Tuning an antibody Fv against a CsbD-like domain-containing protein

Our starting design is an antibody Fv that sits against a small, largely helical CsbD-like domain-containing protein, mainly through its heavy-chain loops.

The target: MDYLRIKGNWNELKGRAKQEWADLTDDDLLYEEGREDELLGRIQTRTGRTRDEIRDWFDRQLDML

The starting design: VH: EVQLQQSGAELVKPGSSVKISCKTSGDTFTNYRMNWVKQSHGKSLEWIGNIFSLFDYARYNQKFKGKATLTVDKSSSTAYIQLNSLTSEDSAVYYCARKPIGRKTLRAYAFDYWGQGTTLTVSS VL: DIVMTQSPASLSASVGDTVTITCRASEFIRNSLTWYQQKQGGSPQLLVYAASNLADAVPSRFSGSGSGTQFSLKINRLQPEDFGTYYCQHVSYSSSAFGGGTKLEIK

Backbone model:
């Protein structure tokens, strides 16, 4: 059974994040399993959004994959 | 095989707190949302909330805000529900159940695997 | 919030009967409707997903149908192992609603 895998879909999510927050770079959006908190921190620093706003955004985007 | 193993039954006094665990195996923990469901004796299933394990982000049924707190530990592939200020109304079986992320696969519309349930009894 | 209305609340039937359980959503949910079976002493088990797709190892005497707001679960040639409680559910990434359940008792 072929469920959606986050790692295999990260390029799509990264592209959506750049569209949502134009100041994000590829380095800001580097994804590494187990370092998701560091990823959220980089996005927060670049965008000025709260961590919960960023989490909510990703949660909604993952539903739309 | 995918398995969700919950911690054992709890007998607790009113006013206390309890933390129930749900350990998963057989698939990647961060590819799922973990849901928690309450079933009081002889009654229907009530959705408590879910947690998106990748970013540790919880959503709650309004009825359970302030009562329940959902957390995860990604390193051990374990989800938790903490229940506070317990009363006899909190006596129930509590289930964890996972839901796949996304909506392109039809099975993402379902809780595909459930834990065995944890019986919580709150008595004086 | 979406409300799922399930009927009947209880049902008695004989082995060999055909029974139908219904579930209505308070708003359009397309085919996002799931059925579970819960036997006494056990956890709910996935029976039908996306309105009409049987889960693995579910006997073909079970079938789900419907879309939009009206859904049904049909059990043909009812067997002794089919008694228990059946639940419908709508779920999204942010919320879930269960029907009230249908307790199926074998006469």
């Amino acid at each position: 059974m072929d469920y959606l895998r986050i790692k295999g879909n990260w390029n799509e999510l990264k592209g959506r994040a750049k569209q949502e927050w134009a100041d994000l770079t590829d380095d800001d959006l580097l994804y590494e399993e187990g370092r998701e908190d560091e990823l959220l921190g980089r996005i927060q620093t670049r965008t000025g959004r709260t961590r919960d706003e960023i989490r909510d955004w990703f949660d909604r985007q993952l539903d739309m994959l | 095989e995918v398995q969700l193993q919950q911690s054992g039954a709890e007998l607790v006094k009113p006013g206390s707190s309890v933390k129930i665990s749900c350990k998963t195996s057989g698939d990647t923990f961060t590819n799922y949302r973990m849901n928690w469901v309450k079933q009081s004796h002889g009654k229907s299933l009530e959705w408590i909330g879910n947690i998106f394990s990748l970013f540790d982000y919880a959503r709650y049924n309004q009825k359970f805000k302030g009562k329940a707190t959902l957390t995860v530990d990604k390193s051990s592939s374990t989800a938790y529900i903490q229940l506070n200020s317990l009363t006899s109304e909190d006596s129930a079986v509590y289930y964890c159940a996972r839901k796949p992320i996304g909506r392109k696969t039809l099975r993402a519309y379902a809780f595909d695997y459930w834990g065995q349930g944890t019986t919580l009894t709150v008595s004086s | 919030d979406i409300v799922m209305t399930q009927s009947p609340a209880s049902l008695s039937a004989s082995v060999g009967d055909t029974v139908t359980i219904t579930c209505r959503a308070s708003e359009f949910i397309r085919n996002s409707l799931t059925w579970y079976q819960q036997k006494q002493g056990g956890s709910p088990q996935l029976l039908v997903y996306a309105a009409s797709n049987l889960a693995d190892a579910v006997p073909s005497r079970f079938s789900g149908s419907g879309s939009g707001t009206q859904f049904s679960l049909k059990i043909n040639r009812l067997q002794p192992e089919d008694f228990g409680t059946y639940y419908c559910q709508h779920v999204s990434y942010s919320s879930s609603a269960f029907g009230g359940g249908t307790k199926l008792e074998i006469k």

Numbering is sequential along each chain. Binder residues carry the label heavy or light, and all others belong to the target. Every structure and effect here comes from a predictive model rather than measurement, and real binding may differ.

Heavy CDR-H1 meets the target near R5 and I6. CDR-H2 lies across the helices bearing E36 to L40 and D52 to D63, while CDR-H3 reaches both ends of the target chain. Light Y93 rests against D59, R60 and D63.

We begin with heavy F52M, in CDR-H2, where the phenylalanine touches the target's I6, D59 and L62. One would expect this variant to bind much more tightly than the starting design. The methionine keeps D59 and L62 but lets go of I6, and heavy F55 stops leaning on R55. Lost contacts hardly explain a gain, though a flexible side chain may fit here more comfortably than a rigid ring. This becomes the current lead.

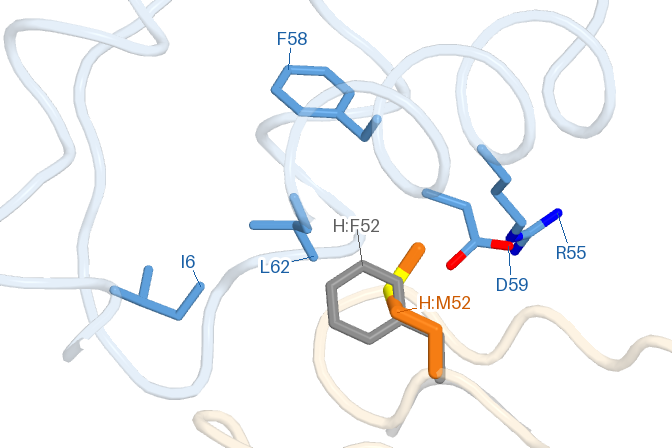
Heavy F52M near target I6, D59 and L62, with the old side chain gray, the new one orange and target residues blue. Dashes in these pictures mark polar contacts in a single prediction; the text goes by what most predictions agree on, which may be fewer bonds.

The next step is heavy Y32W, in CDR-H1, where the tyrosine only grazes the target's Y3. The predicted result is no net effect on binding. The larger ring settles against Y3, but that extra contact apparently adds little, and we keep the tyrosine.

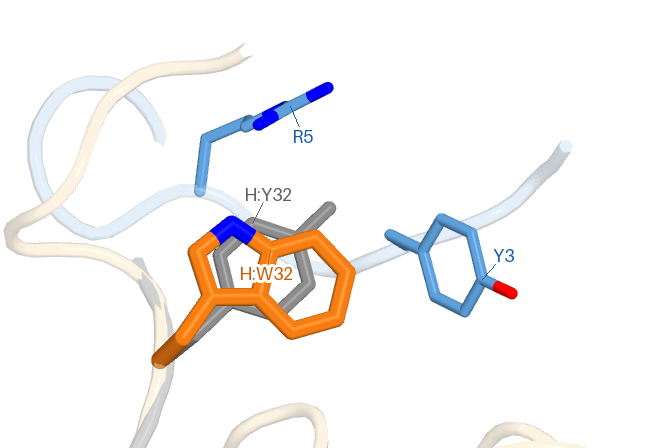
Heavy Y32W with target Y3 and R5.

Now take heavy L54Y. This CDR-H2 leucine nestles among the target's I6, Y31 and E36. Modelled engagement of the target wanes sharply. The tyrosine retains I6 and E36 but misses Y31, and heavy I101 loses I6. The site probably suits a compact aliphatic group better than a long ring, so the leucine stays.

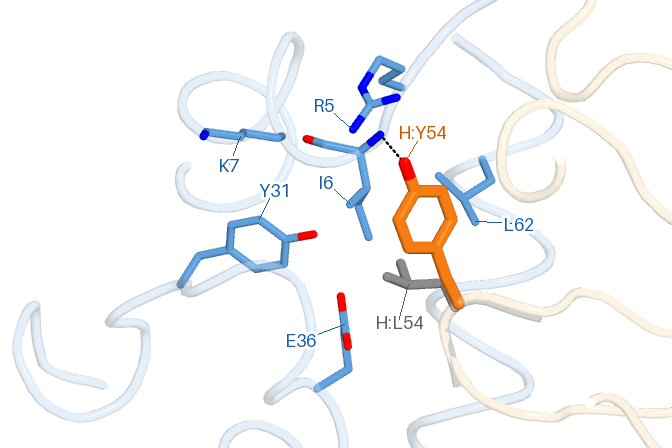
Heavy L54Y among target residues including I6, Y31 and E36.

Heavy R59H replaces an arginine that forms salt bridges with the target's D56 and D59. We would expect this variant to bind about as tightly as the current lead. The histidine hydrogen-bonds to D59, and heavy K74, in the framework, gains packing against E36. The salt bridges seem replaceable, at least by histidine, but the current lead stands.

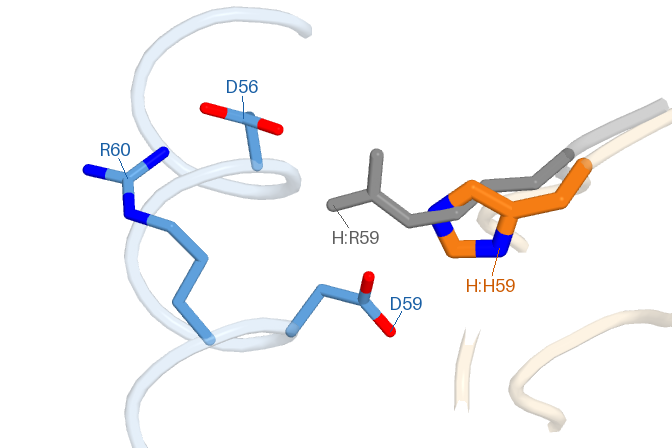
Heavy R59H beside target D56, D59 and R60.

Heavy R33Y changes another arginine, which pairs with the charge of target D59 and hydrogen-bonds to its backbone. What follows for predicted binding is impairment. The tyrosine still touches and hydrogen-bonds to D59, but the salt bridge is gone, and heavy R103 loses M64. Positive charge likely matters at this spot, and we retain the arginine.

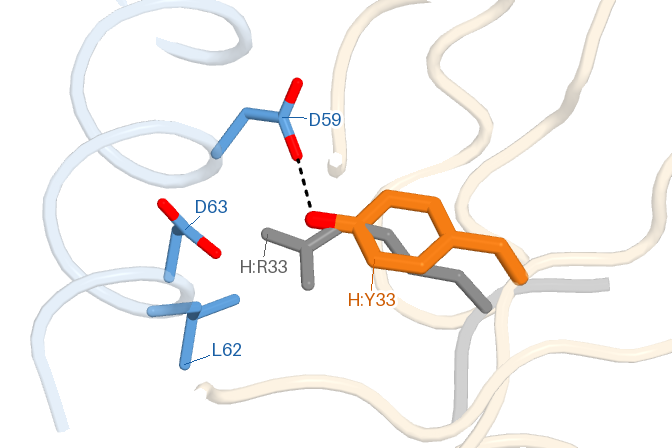
Heavy R33Y with target D59, L62 and D63.

We turn to heavy Y57I. The tyrosine lies along a target helix, covering D52, R55, D56 and D59 and hydrogen-bonding to D56. Computed engagement falls steeply. Isoleucine gives up D52 and the hydrogen bond, while heavy L54 slips off the target's Y31. A short, nonpolar side chain seems a poor partner for this charged surface, and it is dropped.

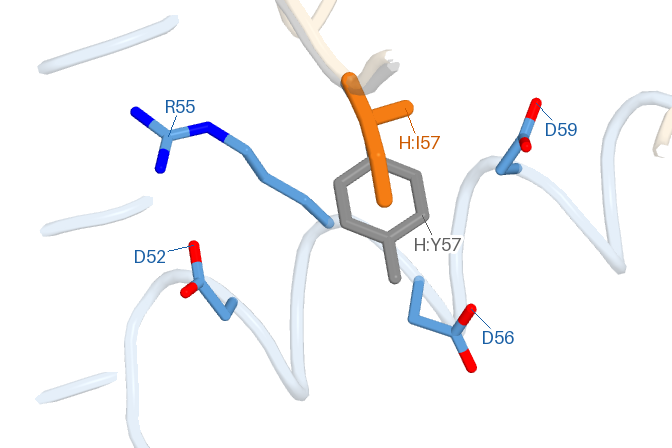
Heavy Y57I against target D52, R55, D56 and D59.

With heavy F55K, we replace a ring that sits among the target's E36, L39, L40 and F58, in a residue that also makes a backbone hydrogen bond with R55. One would expect far weaker binding than with the current lead. The model cannot place this variant reliably, so its contacts are unknown. Presumably the largely hydrophobic pocket resists a charged amine, despite the nearby E36. The phenylalanine stays.

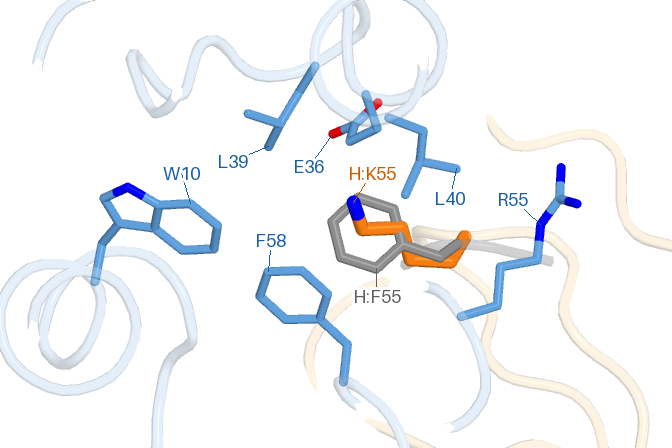
Heavy F55K laid onto the earlier design's pose, near target E36, L39, L40 and F58.

The next step combines heavy Y32S + P100G + R107G. All the old residues meet the target's Y3: the tyrosine lightly, the proline by packing, and the arginine by packing and a hydrogen bond. The computed consequence is impaired binding. None of the replacements holds Y3, and heavy G107 merely brushes D2. Heavy K99 gains a salt bridge to D63, but heavy R103 loses that residue and heavy K104 stops packing against L65. Uncovering Y3 or loosening CDR-H3 with glycines could be responsible; we cannot single out a mutation, and none is kept.

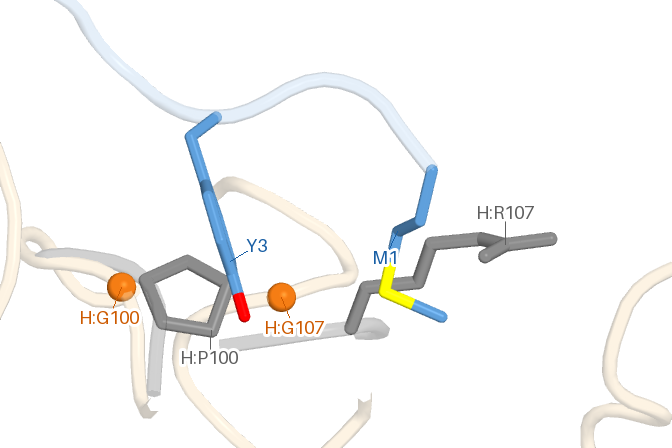
Heavy R107G and P100G with target M1 and Y3.

Consider heavy T30I + Y57D + P100I. The threonine skims the target's I6, the tyrosine covers the helix around D56, and the proline rests on Y3. Predicted engagement drops heavily, and no trustworthy arrangement of the complex emerges. An aspartate facing D52, D56 and D59 would plausibly be repelled, though the other mutations may share the blame. The current lead is unchanged.

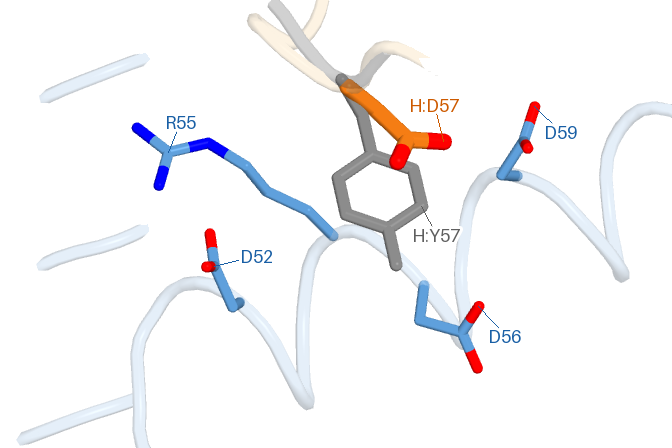
Heavy Y57D laid onto the earlier design's pose, facing target D52, R55, D56 and D59.

Heavy Y57R revisits the tyrosine that spans target D52 to D59 and hydrogen-bonds to D56. This variant would be expected to bind more weakly than the current lead. Arginine forms a salt bridge with D56 and lies against R55 and D59, but misses D52. It costs less than isoleucine, which suggests that complementary charge partly makes up for losing the broad ring. We keep the tyrosine.

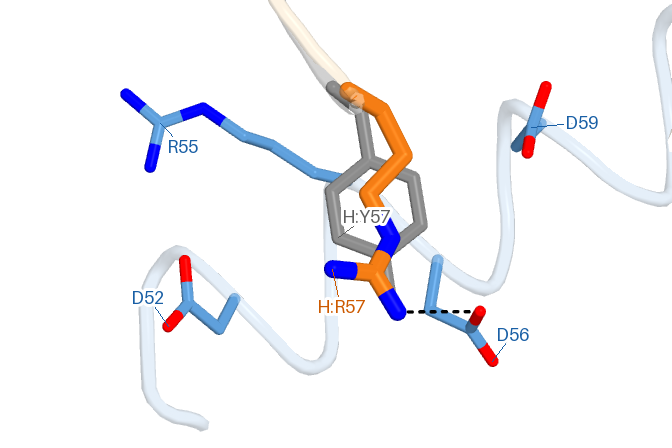
Heavy Y57R with target D52, R55, D56 and D59.

Heavy R33Q returns to the arginine that grips both the side chain and backbone of target D59. In the model, severe impairment follows, and the variant finds no dependable position on the target. With both neutral replacements faring worse, the charge pairing looks important; tyrosine may soften the loss by still reaching D59. Arginine remains.

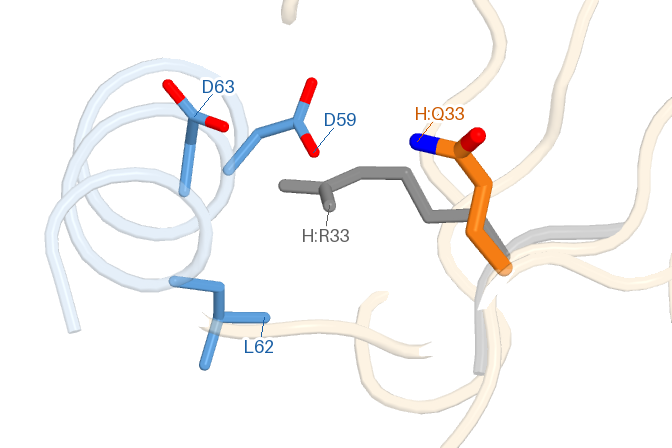
Heavy R33Q laid onto the earlier design's pose, near target D59, L62 and D63.

In CDR-H3, heavy I101Y replaces an isoleucine that touches the target's L4 and I6. Modelled engagement intensifies. The tyrosine keeps I6 and trades L4 for L62, and heavy M52 gains R55, although heavy L54 loses Y31 and heavy K74 loses its salt bridge to E36. The ring probably helps by spanning hydrophobic residues from opposite ends of the target chain. It joins heavy F52M in the current lead.

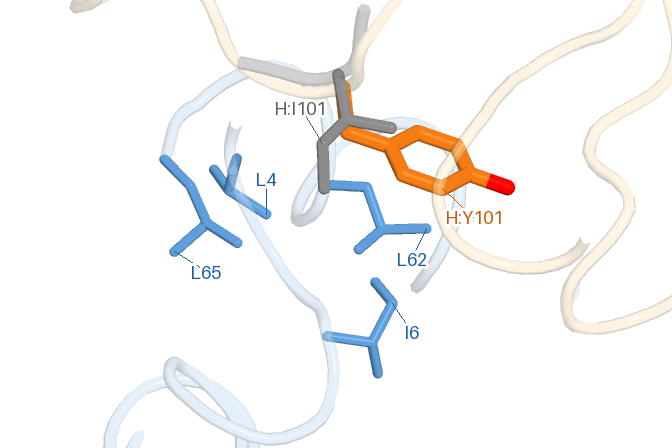
Heavy I101Y among target L4, I6, L62 and L65.

Next comes heavy N31D + heavy G102V + light S92T. The asparagine lies against target R5 and hydrogen-bonds to the backbone of I6, the glycine shares a backbone hydrogen bond with L62, and the serine has no lasting contact. We would expect tighter binding than with the current lead. The aspartate keeps the asparagine's contacts and adds a salt bridge to R5. The valine meets M1 as the bond to L62 disappears, and the threonine just reaches D63. Heavy Y101 gains a backbone hydrogen bond with L4, heavy L54 and K74 recover their lost contacts, and heavy R103 leaves D63. A better hold on the target's N-terminus is a plausible reason, though the credit belongs to the set. All three mutations are carried forward.

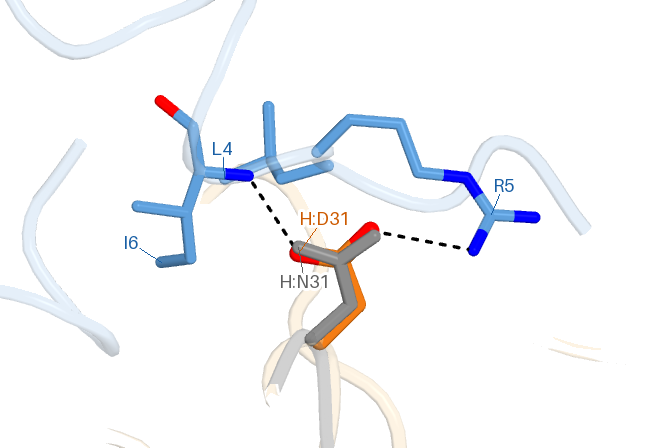
Heavy N31D beside target L4, R5 and I6.

Heavy D31Y now replaces that aspartate, which pairs with target R5 and bonds to the I6 backbone. The predicted effect is impaired binding. Tyrosine lies against R5 and I6, and heavy K104 gains packing with L65, but the salt bridge and hydrogen bond vanish. Polar pairing appears to be worth more than bulk here, so aspartate stays.

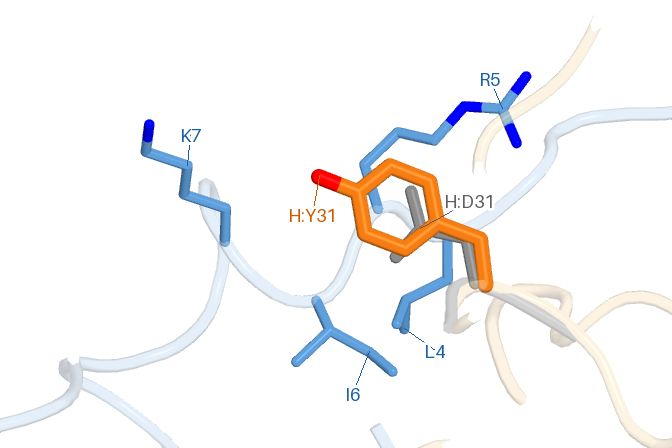
Heavy D31Y with target L4, R5, I6 and K7.

Now we try heavy T30F + R59N + K104M. The threonine lightly contacts the target's I6, Y31 and E36. The arginine pairs with D56 and D59, close to the like-charged R60. The lysine touches M64 and shares a backbone hydrogen bond with L65, near the positive R16. Computed engagement wanes greatly. The phenylalanine meets E33 instead, the asparagine only hydrogen-bonds to D59, and the methionine preserves the M64 and L65 contacts. Heavy K74 loses its salt bridge to E36. Since histidine was tolerated at heavy 59, losing that arginine's salt bridges may not be the whole explanation. The new ring could be disruptive, but no mutation is isolated, and the set is discarded.

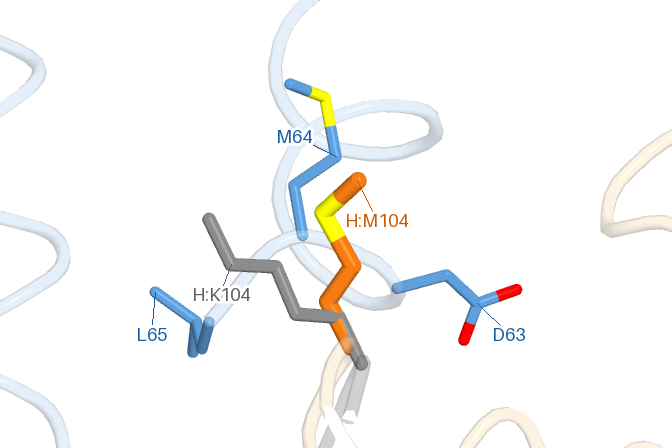
Heavy K104M with target D63, M64 and L65.

The best design overall therefore carries heavy N31D + F52M + I101Y + G102V and light S92T. It is predicted to bind far more tightly than the start, with a confidently modelled interface.

Its sequence: VH: EVQLQQSGAELVKPGSSVKISCKTSGDTFTDYRMNWVKQSHGKSLEWIGNIMSLFDYARYNQKFKGKATLTVDKSSSTAYIQLNSLTSEDSAVYYCARKPYVRKTLRAYAFDYWGQGTTLTVSS VL: DIVMTQSPASLSASVGDTVTITCRASEFIRNSLTWYQQKQGGSPQLLVYAASNLADAVPSRFSGSGSGTQFSLKINRLQPEDFGTYYCQHVTYSSSAFGGGTKLEIK

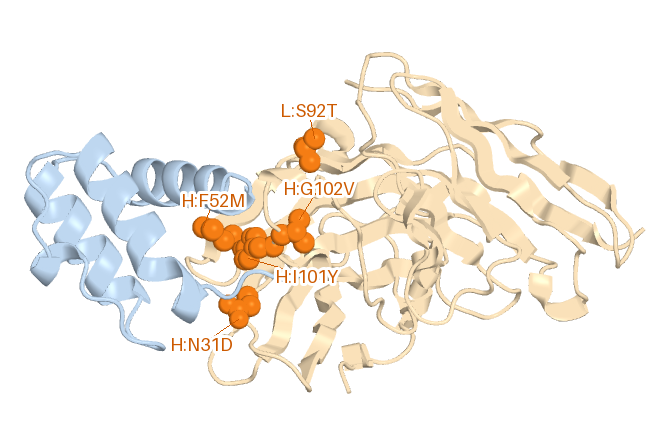
The whole final complex, with the target pale blue, the binder pale orange and side chains that differ from the start as orange spheres.

So what does this target want? The predictions favor hydrophobic side chains of the appropriate shape: flexible methionine at heavy 52 near L62, compact leucine at heavy 54 among I6, Y31 and E36, phenylalanine at heavy 55 against L39, L40 and F58, and tyrosine at heavy 101 across L4, I6 and L62. For the target's charged surfaces, they favor arginine at heavy 33 against D59, tyrosine at heavy 57 along the helix around D56, and aspartate at heavy 31 beside R5. Heavy 59 accepts arginine or histidine, and heavy 32 tyrosine or tryptophan.

The same predictions argue against neutralizing heavy 33, putting lysine at heavy 55, placing tyrosine at heavy 31 or 54, or giving up the ring at heavy 57, even for a new salt bridge. Less certainly, they favor keeping the target's Y3 covered.